The target is ankyrin repeat and SOCS box protein 12-like isoform X3 from Adelges cooleyi, possibly just one domain of it: MLCNYAEQLEDSICGMSSEVEEICAAASSNGHLECLKYLHENGCPWNETTTLNAVSYGHLECLRYAIQNGCPYDTEKVEIALFEMYAEKK

The starting binder is a nanobody: EVQLVESGGGLVQAGDSLRLSCTASGRIFSIDLLAWFRQAPGKEREFVSVISNSGSRTDYADSVRGRFSISADSAKNTVYLQMNSLKPEDTAVYYCAVIGILLTIGDGENDDYVHWGQGTQVTVSS

Predicted structure:
Amino acid sequence: MLCNYAEQLEDSICGMSSEVEEICAAASSNGHLECLKYLHENGCPWNETTTLNAVSYGHLECLRYAIQNGCPYDTEKVEIALFEMYAEKK
Amino acid sequence: EVQLVESGGGLVQAGDSLRLSCTASGRIFSIDLLAWFRQAPGKEREFVSVISNSGSRTDYADSVRGRFSISADSAKNTVYLQMNSLKPEDTAVYYCAVIGILLTIGDGENDDYVHWGQGTQVTVSS
Repeated sequence: MLCNYAEQLEDSICGMSSEVEEICAAASSNGHLECLKYLHENGCPWNETTTLNAVSYGHLECLRYAIQNGCPYDTEKVEIALFEMYAEKK
Repeated sequence: EVQLVESGGGLVQAGDSLRLSCTASGRIFSIDLLAWFRQAPGKEREFVSVISNSGSRTDYADSVRGRFSISADSAKNTVYLQMNSLKPEDTAVYYCAVIGILLTIGDGENDDYVHWGQGTQVTVSS
């Protein structure tokens, strides 16, 4: 599997970009758990967008990993998204 | 590890009311959902109702909407299902569930982050 997030991380760190948090958020929105782990372990910062993307796109494994490892999240938004996912599916 | 104990099931007649309780022991997180499912003989388990842990959002299967009401008492770690105007087709084993991505998955191969109670039988005679 090709993980081009690593290239994005290296480019963002070298450029000191304020958009580096978008890399973790992108991995999360695409359900790429192993890439998300790699990014976090290698210093990619994350924020509430990472957790919101995971739950909004239905990638519960990414959501669990992020929350368990200290990623911030908006409890109300995550609760609503989980509620909509399970209530609608069931 | 969370454990769920349902109670309140029984044999009733059509038109009666019955209230089920489900008490959780162990850790429940603020983003967890609390739900009731049921399984009639020869059928697959089906959704009945869900409530957010805060109690602010609820939803119901169409077959029970208007007759059943879900509520929670967070001080007692208890979720309730008030079942009014019961019909013979409501006959089933009712299961409490906690849906939580942070829960420790118990024995078995449940990868959908749902922890199930043991179930309580509700039988509605015509």

The site is largely helical. The binder's CDR1 and CDR2 cover a stretch of the target that includes V78, E79, L82 and F83, while CDR3 meets target L60, L63, R64, I67 and Y86, and the framework rests against target K90. Numbering is sequential along each chain, with no antibody scheme.

Each variant makes one binder mutation in the parent sequence, the best design so far. All structures and binding effects are computed, and none has been tested experimentally.

## Variant 1: position 104

T to P at position 104, in CDR3, is predicted to strengthen binding and is carried forward. Threonine has no stable target contact, and proline only grazes target R64. Its neighbors gain more: binder L103 forms a backbone hydrogen bond to R64, and binder I105 packs against that arginine. Proline's restricted backbone may hold the loop in a suitable shape.

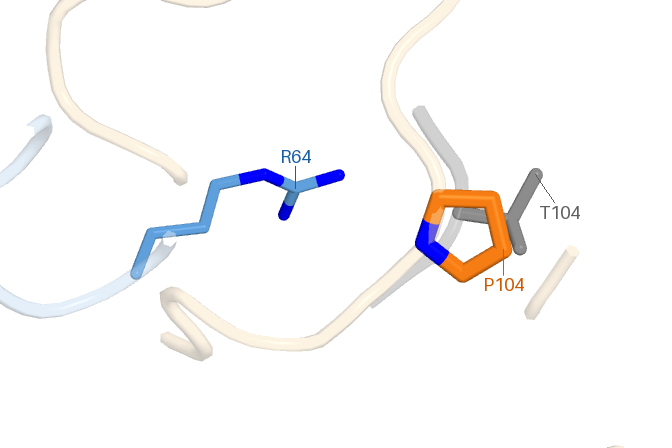
T to P at position 104 beside target R64, with the old side chain gray, the new one orange and target residues blue. Throughout, dashed lines are the polar contacts of just the one model drawn; a bond that most other predictions lack is treated as absent in the text.

## Variant 2: position 102

L to I at position 102, in CDR3, is predicted to weaken binding greatly. Leucine lies against target I67, whereas the variant cannot be placed reliably on the target. Isoleucine is equally large and also hydrophobic, so branching nearer the backbone may be the difficulty.

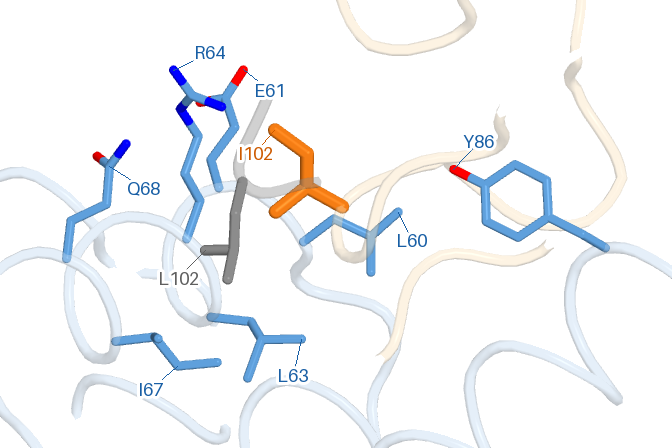
L to I at position 102, overlaid on the parent's pose near target R64, I67 and Q68.

## Variant 3: position 31

In CDR1, I to S at position 31 is predicted to weaken binding sharply. Isoleucine contacts target T75, V78 and L82; with serine, no dependable binding arrangement emerges. A small polar side chain probably leaves this mostly nonpolar patch uncovered.

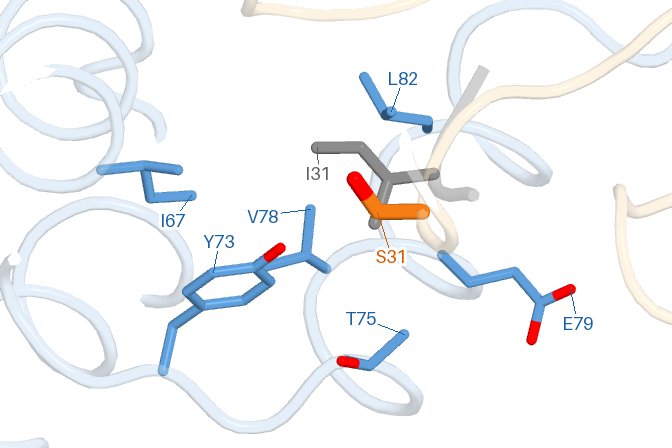
I to S at position 31, with target T75, V78 and L82.

## Variant 4: position 31

Weaker binding is predicted for I to L at position 31. Leucine keeps target T75 and V78 and reaches Y73, but gives up L82. Binder L103 and D112 also lose their backbone hydrogen bonds, and binder I105 leaves target R64. Hydrophobicity alone seems insufficient here.

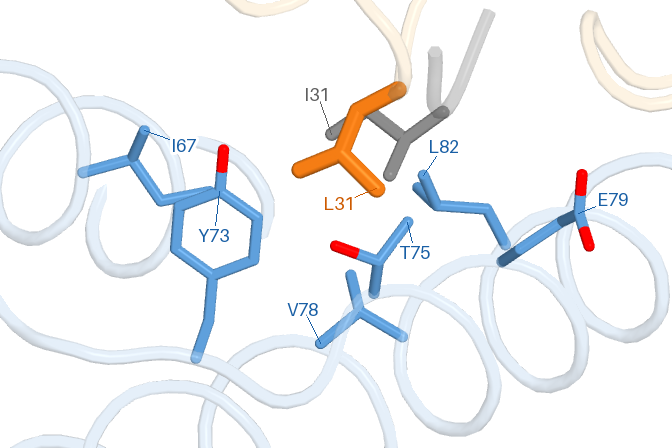
I to L at position 31, among target Y73, T75, V78 and L82.

## Variant 5: position 52

S to F at position 52, in CDR2, is predicted to weaken binding. Serine's hydrogen bond to target E79 gives way to ring packing against E79, L82 and F83. The binder shifts, gaining CDR1 contacts with target I67 and Y73, but its L33 and V50 leave target F83 and its I99 leaves target Y86. The ring may be too bulky for the original arrangement.

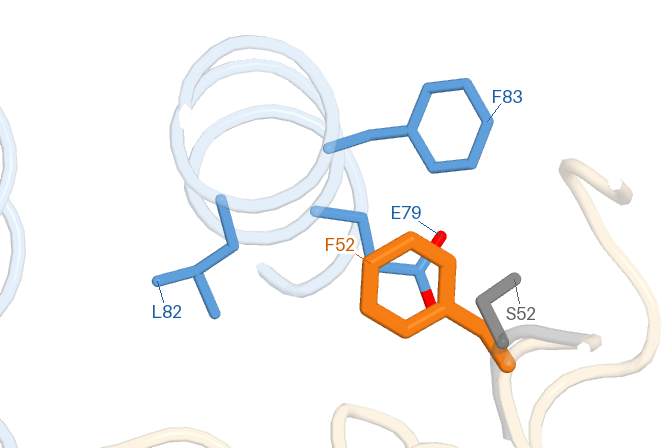
S to F at position 52 near target E79, L82 and F83, with the parent overlaid on the new pose.

## Variant 6: position 110

Predicted binding is essentially unchanged by N to R at position 110, and the parent sequence keeps asparagine. Neither side chain at this CDR3 position engages the target consistently, which may be why the added charge matters little.

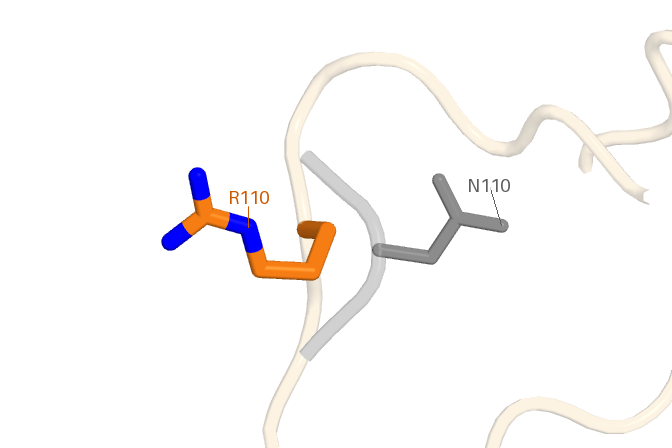
N to R at position 110, with no target residue close enough to draw.

## Variant 7: position 33

L to F at position 33, in CDR1, is predicted to weaken binding. Both side chains contact target L82, F83 and Y86. Elsewhere, binder D59 gains target K90, but binder L103 and I105 lose target R64, and binder Y113 loses target L60. Accommodating the larger ring may unsettle CDR3.

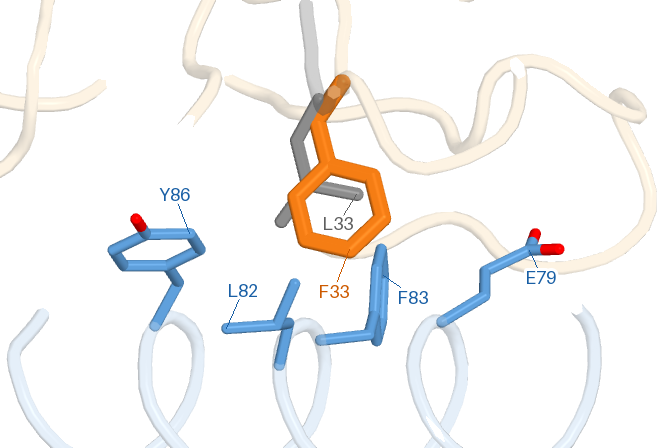
L to F at position 33, facing target L82, F83 and Y86.

## Variant 8: position 102

Much weaker binding is predicted for L to N at position 102. The variant has no trustworthy modeled placement, so its contacts are unknown. A polar amide is plausibly a poor substitute for leucine against the hydrocarbon side chain of target I67.

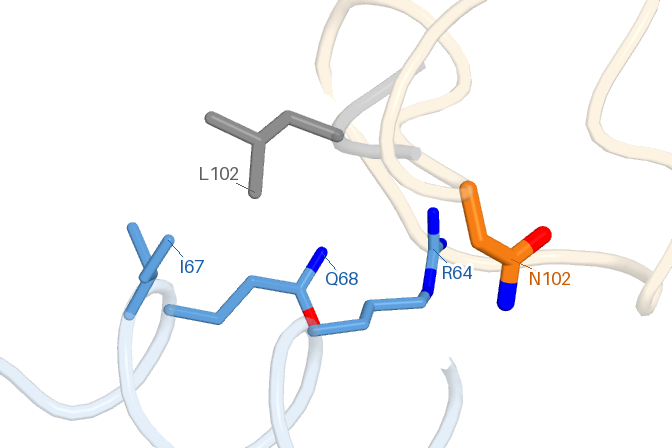
L to N at position 102, overlaid on the parent's pose beside target R64, I67 and Q68.

## Variant 9: position 113

Y to L at position 113, in CDR3, is predicted to weaken binding severely. Tyrosine rests against target L60 and R64, while the variant's position on the target is uncertain. A broad aromatic face may span those residues in a way leucine cannot.

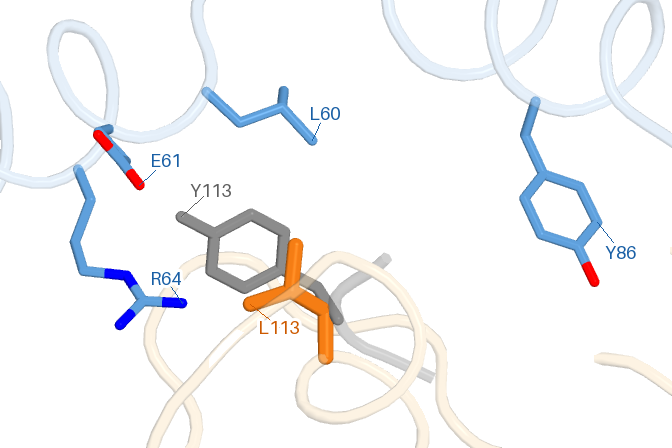
Y to L at position 113, near target L60 and R64.

## Variant 10: position 59

In CDR2, D to L at position 59 leaves predicted binding about the same and is not adopted. Aspartate contacts target F83, whereas leucine contacts target A87 and K90, apparently an even trade.

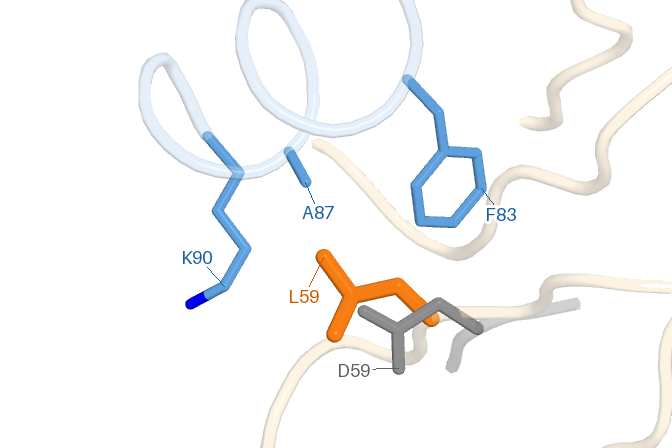
D to L at position 59, with target F83, A87 and K90.

## Variant 11: position 54

S to D at position 54, in CDR2, makes little difference to predicted binding, so serine stays. In the parent sequence it only brushes target E79, and aspartate makes no lasting contact. Binder R57 gains a salt bridge to E79, perhaps offset by having another negative charge nearby.

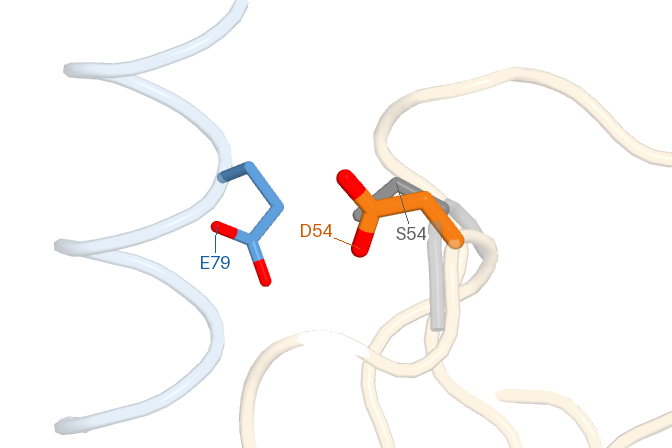
S to D at position 54, beside target E79.

## Variant 12: position 31

I to F at position 31 is predicted to strengthen binding, and F31 joins P104 in the parent sequence. The ring retains target V78 and L82 and exchanges T75 for Y73 and E79. Binder L102 also gains contact with target R64. Unlike leucine, phenylalanine reaches Y73 while holding L82, suggesting that this patch favors a hydrophobic side chain large enough to span it.

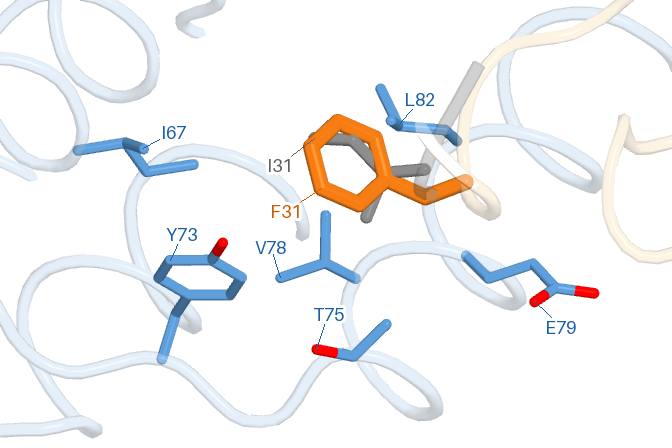
I to F at position 31, among target Y73, V78, E79 and L82.

## Variant 13: position 102

L to H at position 102 is predicted to weaken binding drastically. Leucine contacts target R64 and I67, but histidine holds neither. Packing also disappears between binder L33, I101 and I105 and target Y86, L60 and R64, respectively. Together with the isoleucine and asparagine variants, this suggests that both leucine's shape and its nonpolar character matter.

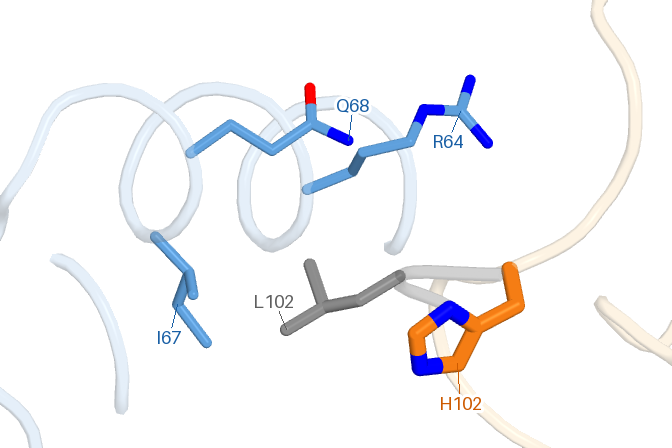
L to H at position 102, near target R64, I67 and Q68.

## Variant 14: position 105

For I to S at position 105, in CDR3, the prediction is weaker binding. Isoleucine packs against target R64, which serine scarcely reaches. Arginine has a hydrocarbon stem beneath its charged tip, and the larger nonpolar residue may cover it better.

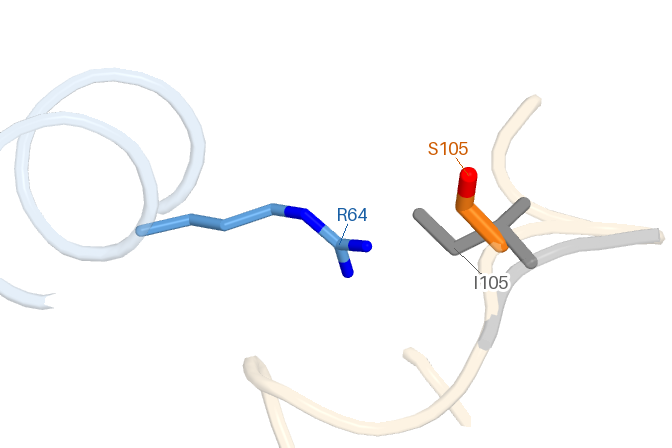
I to S at position 105, beside target R64.

## Variant 15: position 101

In CDR3, I to V at position 101 is predicted to strengthen binding and is kept. Valine preserves the contacts with target L60 and L63 and the backbone hydrogen bond to R64, and adds packing against R64. In CDR2, binder R57 gains salt bridges to target E76 and E79. The smaller side chain may let the binder settle more snugly.

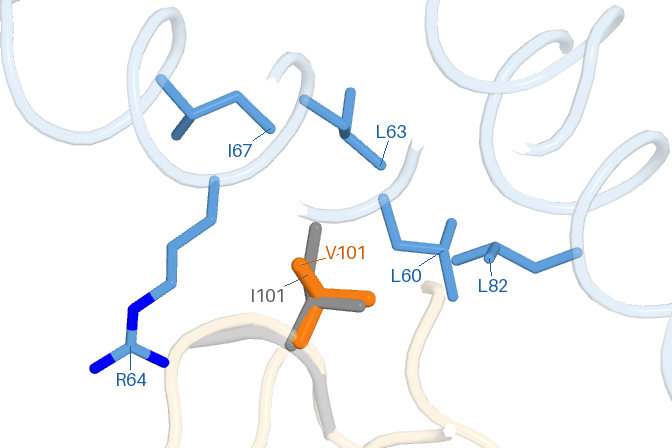
I to V at position 101, with target L60, L63 and R64.

## Variant 16: position 112

D to L at position 112, in CDR3, is predicted to weaken binding. A backbone hydrogen bond to target Y86 is replaced by packing against target L60, M85 and Y86. Binder F31 and S54 gain contacts, and binder D59 moves from target F83 to K90, but binder R57 loses both salt bridges. The lost polar interactions appear to outweigh the gains.

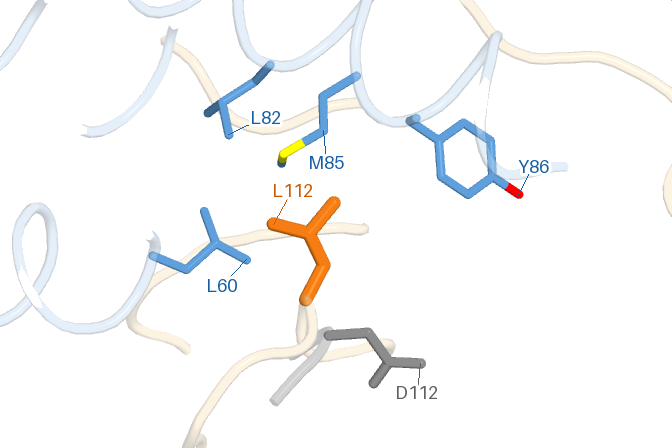
D to L at position 112, near target L60, M85 and Y86.

## What the predictions favor

The best design combines F31, V101 and P104: EVQLVESGGGLVQAGDSLRLSCTASGRIFSFDLLAWFRQAPGKEREFVSVISNSGSRTDYADSVRGRFSISADSAKNTVYLQMNSLKPEDTAVYYCAVIGVLLPIGDGENDDYVHWGQGTQVTVSS

It is predicted to bind far more strongly than the starting nanobody, with moderate confidence in the modeled interface.

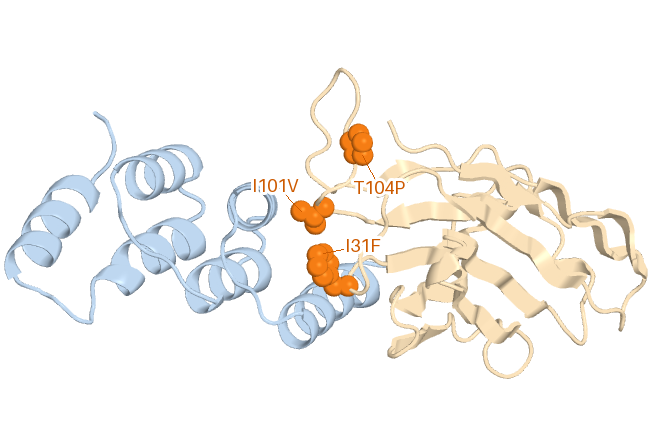
The whole final complex, with the target pale blue, the binder pale orange and the mutated side chains as orange spheres.

Along the target's L60 to I67 stretch, the predictions favor a closely fitted CDR3: compact V101, leucine specifically at 102, aromatic Y113, and backbone hydrogen bonds from positions 101 and 103 to target R64, probably helped by binder P104. Isoleucine is preferred to serine at 105, although it is not among the final design's contacts.

On the target's Y73 to Y86 stretch, they favor a large aromatic at binder position 31 and leucine at 33, with binder V50 and I99 covering target F83 and Y86. Polar contacts complete the interface: binder S52 and S54 hydrogen bond to target E79, binder R57 pairs with target E76 and E79, and binder D112 makes a backbone hydrogen bond to target Y86.

Binder positions 54, 59 and 110 each tolerate the one substitution tried. The predictions argue against phenylalanine's bulk at 33 or 52, polar side chains at 31, 102 or 105, and leucine at 31, 112 or 113. Even a swap between leucine and isoleucine should not be assumed harmless on this surface.